The target is an HPt domain-containing protein from Anaerolineae.

Target sequence: MIIDPSALESYREIMGDEADEFIADILETYLSDSINLLATLDEALSSGSVDKFVRAAHTLKSTSATVGAQQVSSLAANLEKRGQSENLSDLASDTVQIRKEYEQAAAQLKELFL

Starting binder: DNDDDDDDDDDDDDDDDDDDDVKRLQRILREIIQIAKQDGSAESVLEIVQKNVNDPDMNDFFKKILRRAFEIVVRAMLQ

Computed backbone of the complex, before any changes:
Amino acid sequence: MIIDPSALESYREIMGDEADEFIADILETYLSDSINLLATLDEALSSGSVDKFVRAAHTLKSTSATVGAQQVSSLAANLEKRGQSENLSDLASDTVQIRKEYEQAAAQLKELFL
Amino acid sequence: DNDDDDDDDDDDDDDDDDDDDVKRLQRILREIIQIAKQDGSAESVLEIVQKNVNDPDMNDFFKKILRRAFEIVVRAMLQ
């Protein structure tokens, strides 16, 4: 299982009766934001913008952890760290990899919670 | 030209920021729920949400989550 379901399930004890709606809102926000963050990673590689790359990777790391997409979060953490070396030229295959992991995580998140 | 690499040691620990962020989000959500139950005032809930949404250190994803939490909680209070 590529999703840790306890991450989103933990919000049930916080939100109570409204948890199903809140969890769906978190997930829909994650899916929408991740599409933009992945595009930003690709754009930053094309423009050579280290700052944009690192910030997008950092955000994707945090948001993926929030929804339990641990593999996406780990890959994003790796991209963040390597992007800080200020040489983006060897990261293109890694952005392809993280996009693939995101698509798998997104499909499973939708199955589990939507 | 060999003085370029200012290599800060960023290899010591490359974790924990996202765990702290998630724990912070959960703590804020619990505060929202507690205030809603104690005061029953949408204005008190809004004040907590606004304080955090205006925090430049909070990422935009969490700000969206907090705004949605506000809408959901206030709607439940009015029902």
């Amino acid at each position: 299982m590529i999703i840790d379901p306890s991450a989103l399930e933990s919000y049930r004890e916080i939100m109570g009766d409204e948890a199903d709606e809140f969890i769906a809102d978190i997930l829909e926000t994650y899916l929408s934001d991740s599409i933009n963050l992945l595009a930003t990673l690709d754009e930053a590689l094309s423009s050579g913008s280290v700052d944009k790359f690192v910030r997008a990777a950092h955000t994707l790391k945090s948001t993926s952890a929030t929804v339990g997409a641990q593999q996406v979060s780990s890959l994003a953490a790796n991209l963040e760290k390597r992007g800080q070396s200020e040489n983006l030229s060897d990261l293109a295959s890694d952005t392809v990899q993280i996009r693939k992991e995101y698509e798998q995580a997104a499909a499973q998140l939708k199955e589990l919670f939507l | 030209d060999n003085d370029d690499d200012d290599d800060d040691d960023d290899d010591d620990d490359d974790d924990d920021d996202d765990d702290d962020d998630v724990k912070r989000l959960q703590r804020i959500l619990r505060e929202i729920i507690q205030i809603a139950k104690q005061d029953g005032s949408a204005e008190s809930v809004l004040e907590i949400v606004q304080k955090n949404v205006n925090d430049p250190d909070m990422n935009d994803f969490f700000k969206k989550i907090l705004r949605r939490a506000f809408e959901i909680v206030v709607r439940a209070m009015l029902q």

Every structure and every effect on binding described here comes from computation, not experiment.

The first design makes two mutations in the binder, D15A and L25F. D15 sits in a loop with no lasting hold on the target, while L25, in helix 1, only grazes the target's Y11 and T66. The predicted outcome is a gain of affinity. A15 stays out of the interface, but F25 rests against the target's Y11 and F22. A larger, aromatic side chain probably reaches a surface that leucine falls short of. Both mutations are carried forward.

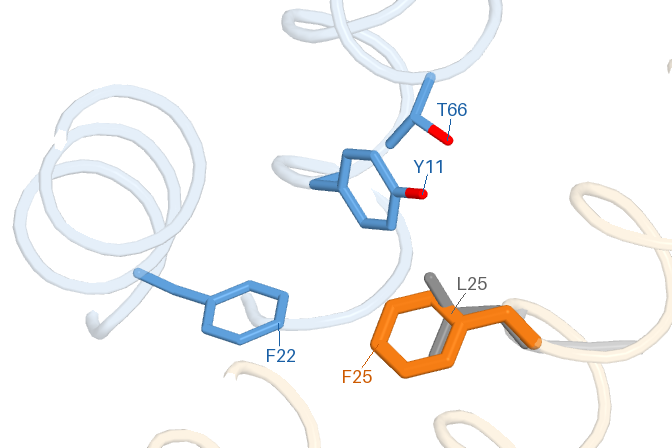
L25F near the target's Y11, F22 and T66, with the old side chain gray, the new one orange and target residues blue. Each close-up shows one of several predicted models, with close polar atoms joined by dashes; the text follows the consensus of the predictions, so the two can differ.

Next come F61L and R75A, both in helix 3. F61 lies across the target's T29, Y30, T63 and T66, and R75 forms a salt bridge with its E21. With these introduced, predicted affinity falls sharply against the best design so far. L61 keeps the same neighbors, while A75 loses touch with the target. Leucine may fill the site less fully than a ring, and the lost charge pair may add to the cost.

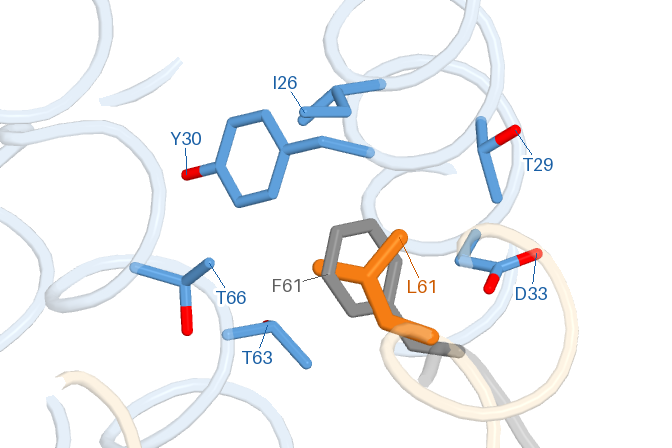
F61L among the target's T29, Y30, T63 and T66.

Another design combines L29M and F61V. In helix 1, L29 touches the target's Y11, I14 and F22, and F61 covers the patch around its Y30. This variant is predicted to bind far more weakly. M29 gives up I14, V61 keeps T63 but otherwise shifts to the target's D33 and T59, and the binder's F25 loses its aromatic partners. Valine is plausibly too short for the site, though methionine may share the blame.

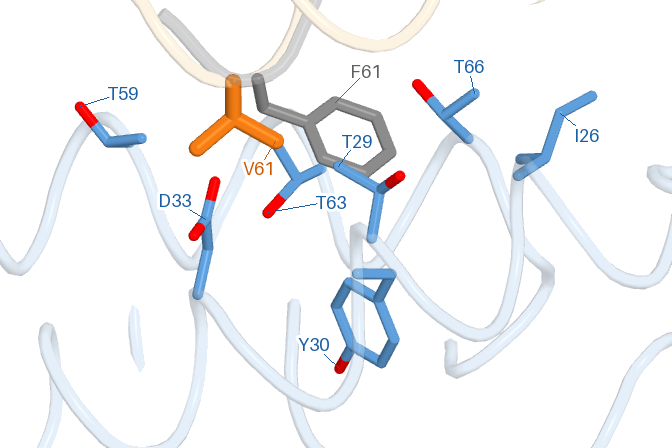
F61V with the target's T29, Y30, D33, T59 and T63.

D14E changes a loop residue that makes no regular contact, and A69V changes a helix 3 alanine facing the target's F22. The model has the binder engaging the target less readily. E14 remains uninvolved and V69 still meets F22, but the binder's Q26 loses its hydrogen bond to the target's S10. A branched side chain in a tight spot may nudge the binder out of position.

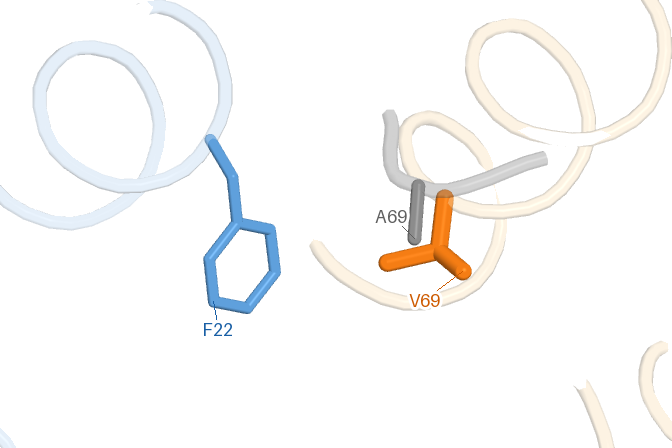
A69V beside the target's F22.

F25L and A69K both alter residues that touch the target's F22, with F25 also touching its Y11. The predicted result is a large loss of binding. L25 only brushes Y11, and K69 lies against the target's M15 and F22. Salt bridges appear between the binder's loop and the target's K61 and K81, yet they do not rescue the design. Removing a ring and putting a charge among greasy side chains could each be costly.

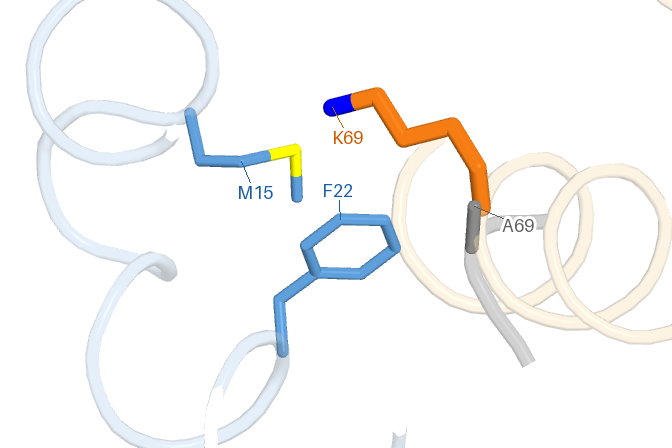
A69K next to the target's M15 and F22.

Next are D11E, in the loop and free of the target, and V73P, at a helix 3 valine that just reaches the target's M15. In the model, this variant seems to bind less strongly than the best design so far. Neither new residue holds the target, and the binder's neighboring I72 comes away from the target's E18, E21 and F22. Proline lacks the backbone hydrogen a helix needs, so it probably distorts this stretch.

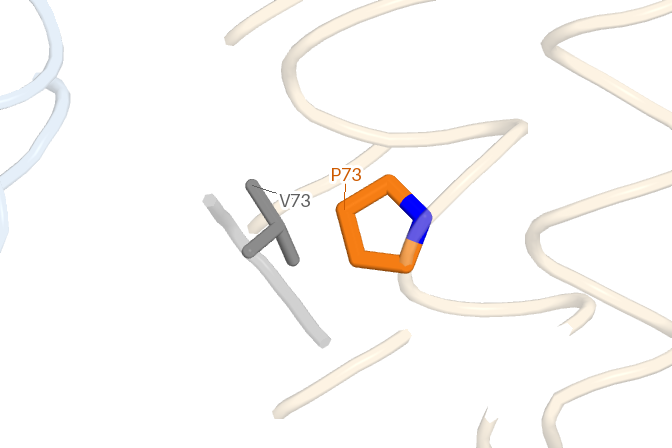
V73P, with the old binder laid onto the new pose and no target residue close enough to draw.

D7N alters another loop residue with no partner, while F25Y adds a hydroxyl to the ring that touches the target's Y11 and F22. The prediction is a steep loss of affinity. N7 stays uninvolved, and Y25 keeps neither aromatic contact. A likely explanation is that the hydroxyl finds no room, or no hydrogen bond to make up for being buried.

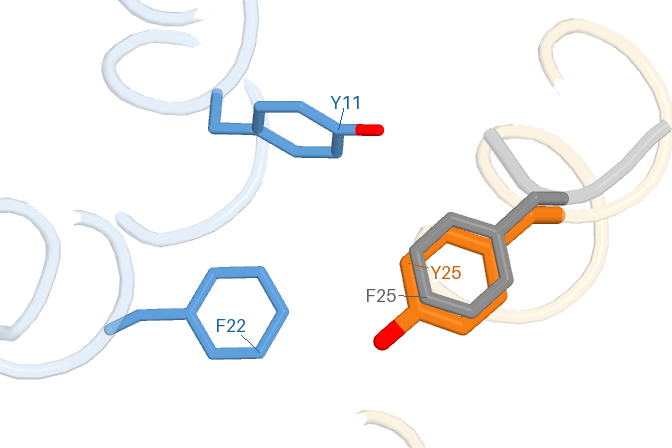
F25Y near the target's Y11 and F22.

The following design pairs Q26R with I72L. Q26, in helix 1, hydrogen-bonds to the target's S10 and touches its Y11 and I14, while I72, in helix 3, meets its E18, E21 and F22. With these in place, computed affinity rises. R26 retains S10 and Y11 but lets go of I14, and L72 keeps isoleucine's partners while adding the target's M15. Leucine branches farther from the backbone, which may suit this surface, though the credit cannot be divided. Both mutations join the best design so far.

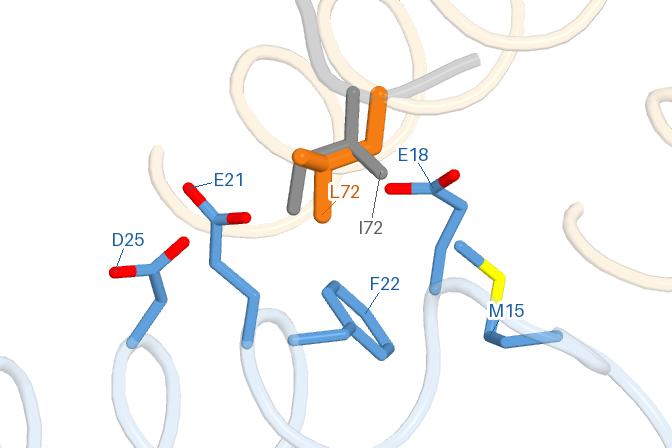
I72L among the target's M15, E18, E21 and F22.

I33V shortens a helix 1 residue touching the target's I14, and F62H replaces a helix 3 ring lying on its S62 and T66. The variant is expected to bind much more weakly. V33 only skims the target's I14 and M15, and H62 trades its close packing for a hydrogen bond to T66. Both changes reduce nonpolar contact, and the new bond apparently cannot repay that.

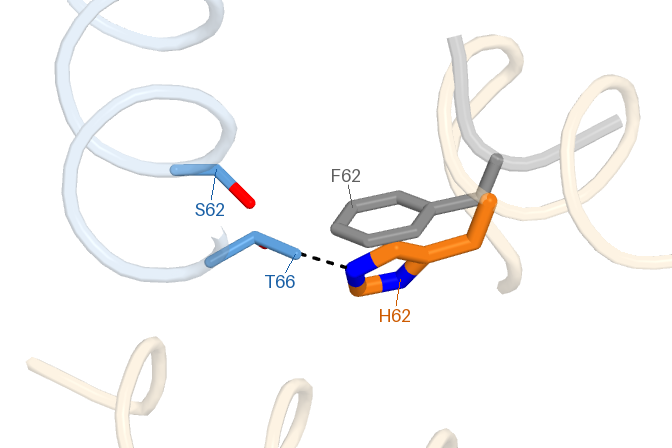
F62H beside the target's S62 and T66.

Then come V22Y and R68H. V22, in helix 1, touches the target's T66, while R68, in helix 3, lies along its D25 and forms salt bridges with D25 and E21. The binder is now predicted to bind less readily. Y22 gains no partner beyond T66 despite its bulk, and H68 touches only D25, with no salt bridges. Histidine is shorter and mostly uncharged, so it may give up the charge pairing while offering nothing in exchange.

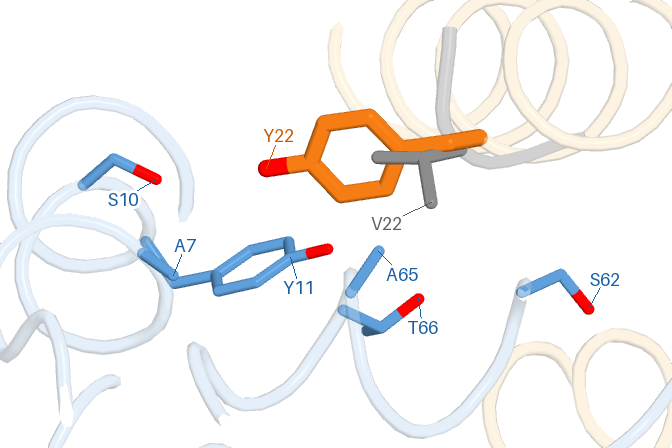
V22Y with the target's A7, S10, Y11, S62, A65 and T66.

L29I and R68F follow. L29 now rests on the target's Y11 and F22, and R68 pairs with its E21 and D25. The predicted effect on binding is about nil. I29 keeps leucine's partners and adds the target's I14, while F68 loses the salt bridges but spreads across the target's E21, F22 and D25. Extra nonpolar contact may offset the missing charge, or one mutation may mask the other. The best design so far stays unchanged.

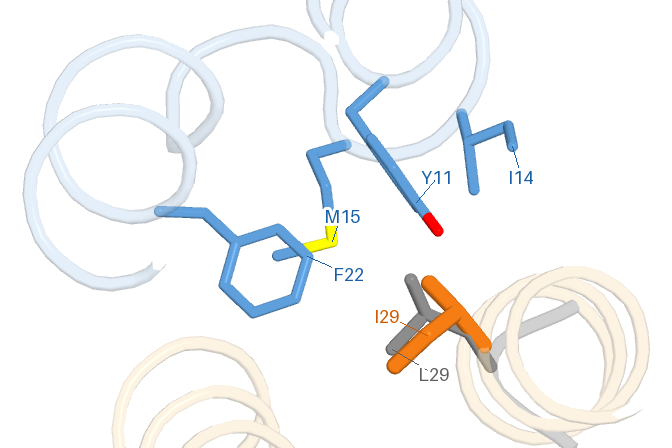
L29I among the target's Y11, I14, M15 and F22.

A69S and L72V fall about a turn apart in helix 3. A69 faces the target's F22, and L72 touches its M15, E18, E21 and F22. It seems from the prediction that this variant binds far less strongly. S69 still meets F22, but V72 reaches only E18, and the binder's R68 and R75 lose their salt bridges to the target's E21 and E18, respectively. Valine probably leaves a gap, while serine brings a polar group to a nonpolar spot.

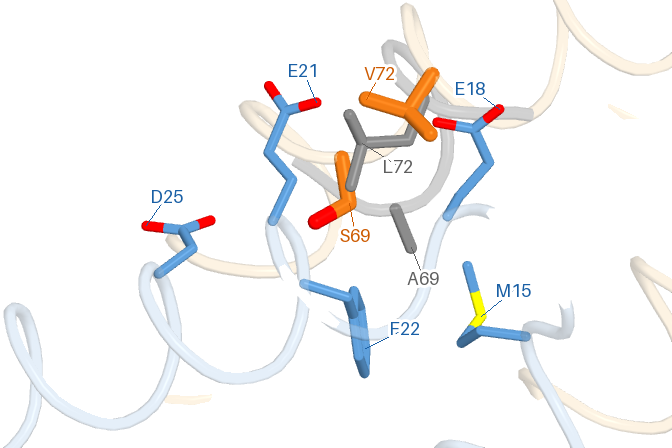
L72V and A69S near the target's M15, E18, E21 and F22.

F61H and I65K are also a turn apart. F61 covers the target's T29, Y30, T63 and T66, and I65 touches its I26 and T29. The computed outcome is a large loss of affinity. The model cannot place this binder on the target with confidence, so there are no new contacts to interpret. Putting polar side chains at both positions plausibly spoils the hydrophobic face of helix 3.

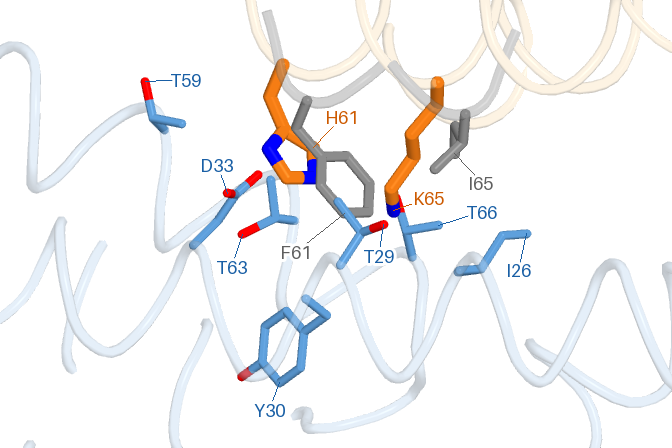
F61H and I65K with the target's I26, T29, Y30, T63 and T66.

R68K and R75P replace arginines in helix 3. R68 forms salt bridges with the target's E21 and D25, and R75 with its E18 and E21. With both replaced, predicted affinity drops. K68 touches D25 without a salt bridge despite its positive charge, and P75 has no hold on the target. The acidic patch appears to lose its partners with nothing to compensate, and proline may also disturb the helix.

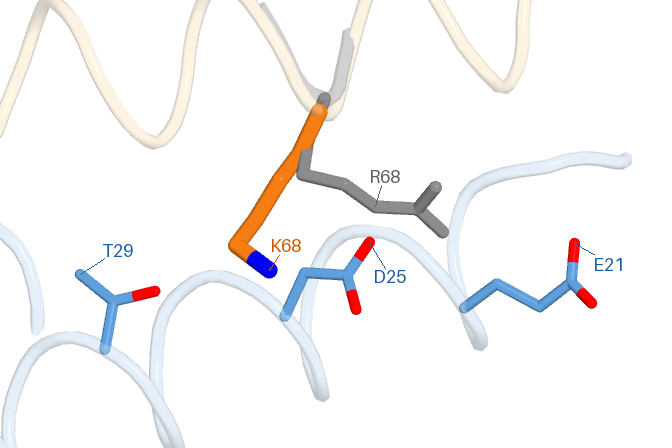
R68K near the target's E21, D25 and T29.

Another design combines D19K with F61H. D19, in the loop, sits against the target's S62 and hydrogen-bonds to it, and F61 occupies its usual patch around the target's Y30. The variant is modelled as a much weaker binder. K19 loses S62, while H61 keeps the target's T29, Y30 and T63, drops T66 and hydrogen-bonds to D33. A smaller, polar ring seems a poor substitute here, although the lost loop contact could also matter.

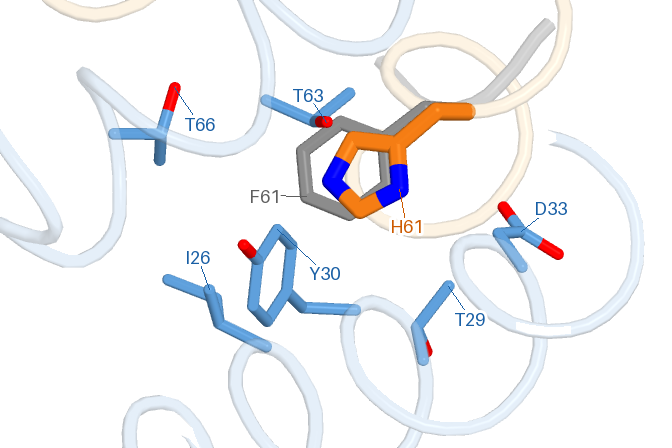
F61H among the target's T29, Y30, D33, T63 and T66.

D16I changes a loop residue with no settled contact, and F25L again replaces the ring touching the target's Y11 and F22. The binder is expected to engage the target less readily. I16 finds no partner, L25 only grazes the target's Y11 and T66, and the binder's I65 moves from the target's T29 to its F22. This roughly undoes what L25F did to the contacts, supporting the idea that the ring drove that earlier gain.

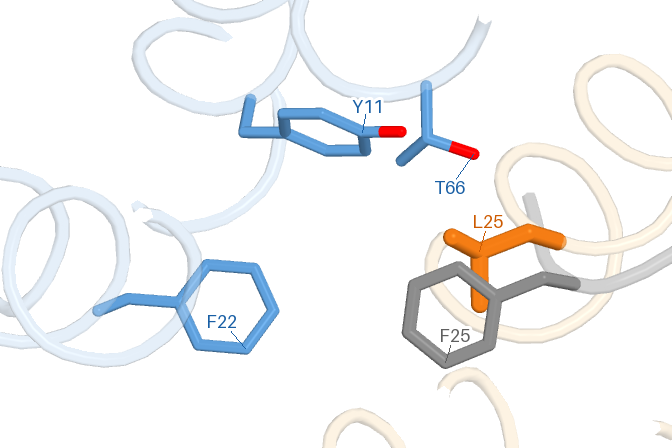
F25L near the target's Y11, F22 and T66.

D16G and V73I act on the unengaged loop residue D16 and on V73, which lightly touches the target's M15. The predicted outcome is essentially no change in binding. G16 just brushes the target's A65, and I73 stays at the edge of M15. Both positions seem peripheral enough to tolerate these substitutions, and neither mutation is kept.

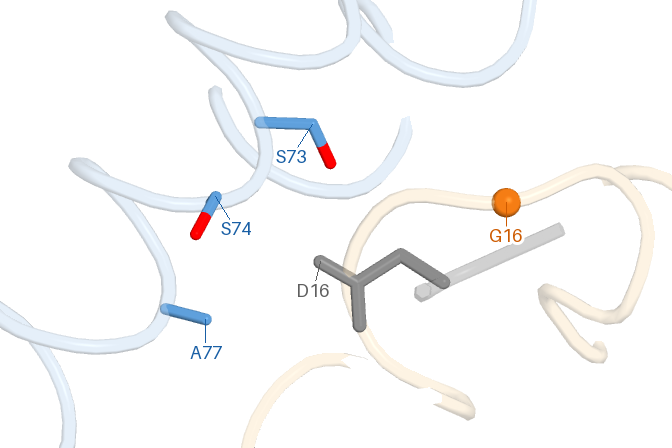
D16G with the target's S73, S74 and A77.

The best design overall carries D15A, L25F, Q26R and I72L. It is predicted to bind far better than the starting binder, and its interface is modelled with confidence.

Final binder: DNDDDDDDDDDDDDADDDDDDVKRFRRILREIIQIAKQDGSAESVLEIVQKNVNDPDMNDFFKKILRRAFELVVRAMLQ

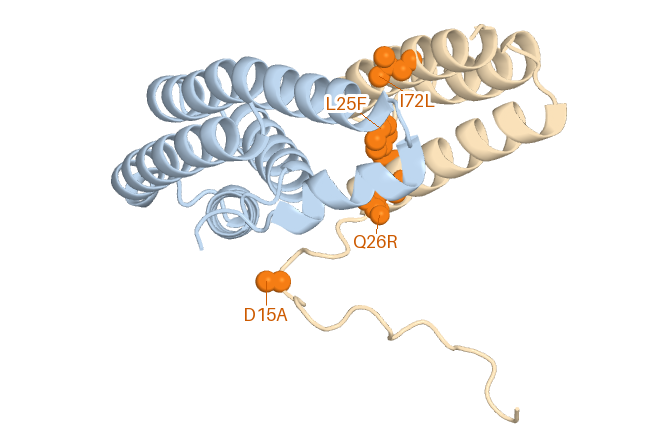
The whole final complex, with the target pale blue, the binder pale orange and side chains that differ from the start as orange spheres.

The predictions favor a binder that covers this target's nonpolar surface with closely fitting side chains from helices 1 and 3. Around the target's Y11, I14, M15 and F22, that means phenylalanine at binder position 25, leucine or isoleucine at 29, isoleucine at 33, a small alanine at 69 and leucine at 72. Across the target's I26, T29, Y30, T63 and T66, it means phenylalanine at 61 and 62 and isoleucine at 65. Because mutations came in pairs, these individual preferences are inferences.

At the rim, the favored design sets R68 and R75 against the target's acidic E18, E21 and D25, although a design with phenylalanine at 68 fares about as well. The binder's R26 and D19 supply hydrogen bonds to the target's S10 and S62, respectively, while loop positions 7 to 16 offer little direct contact. The predictions argue against shrinking the large hydrophobic residues, enlarging position 69, placing hydroxyls, histidines or charges in the nonpolar core, and putting proline in helix 3.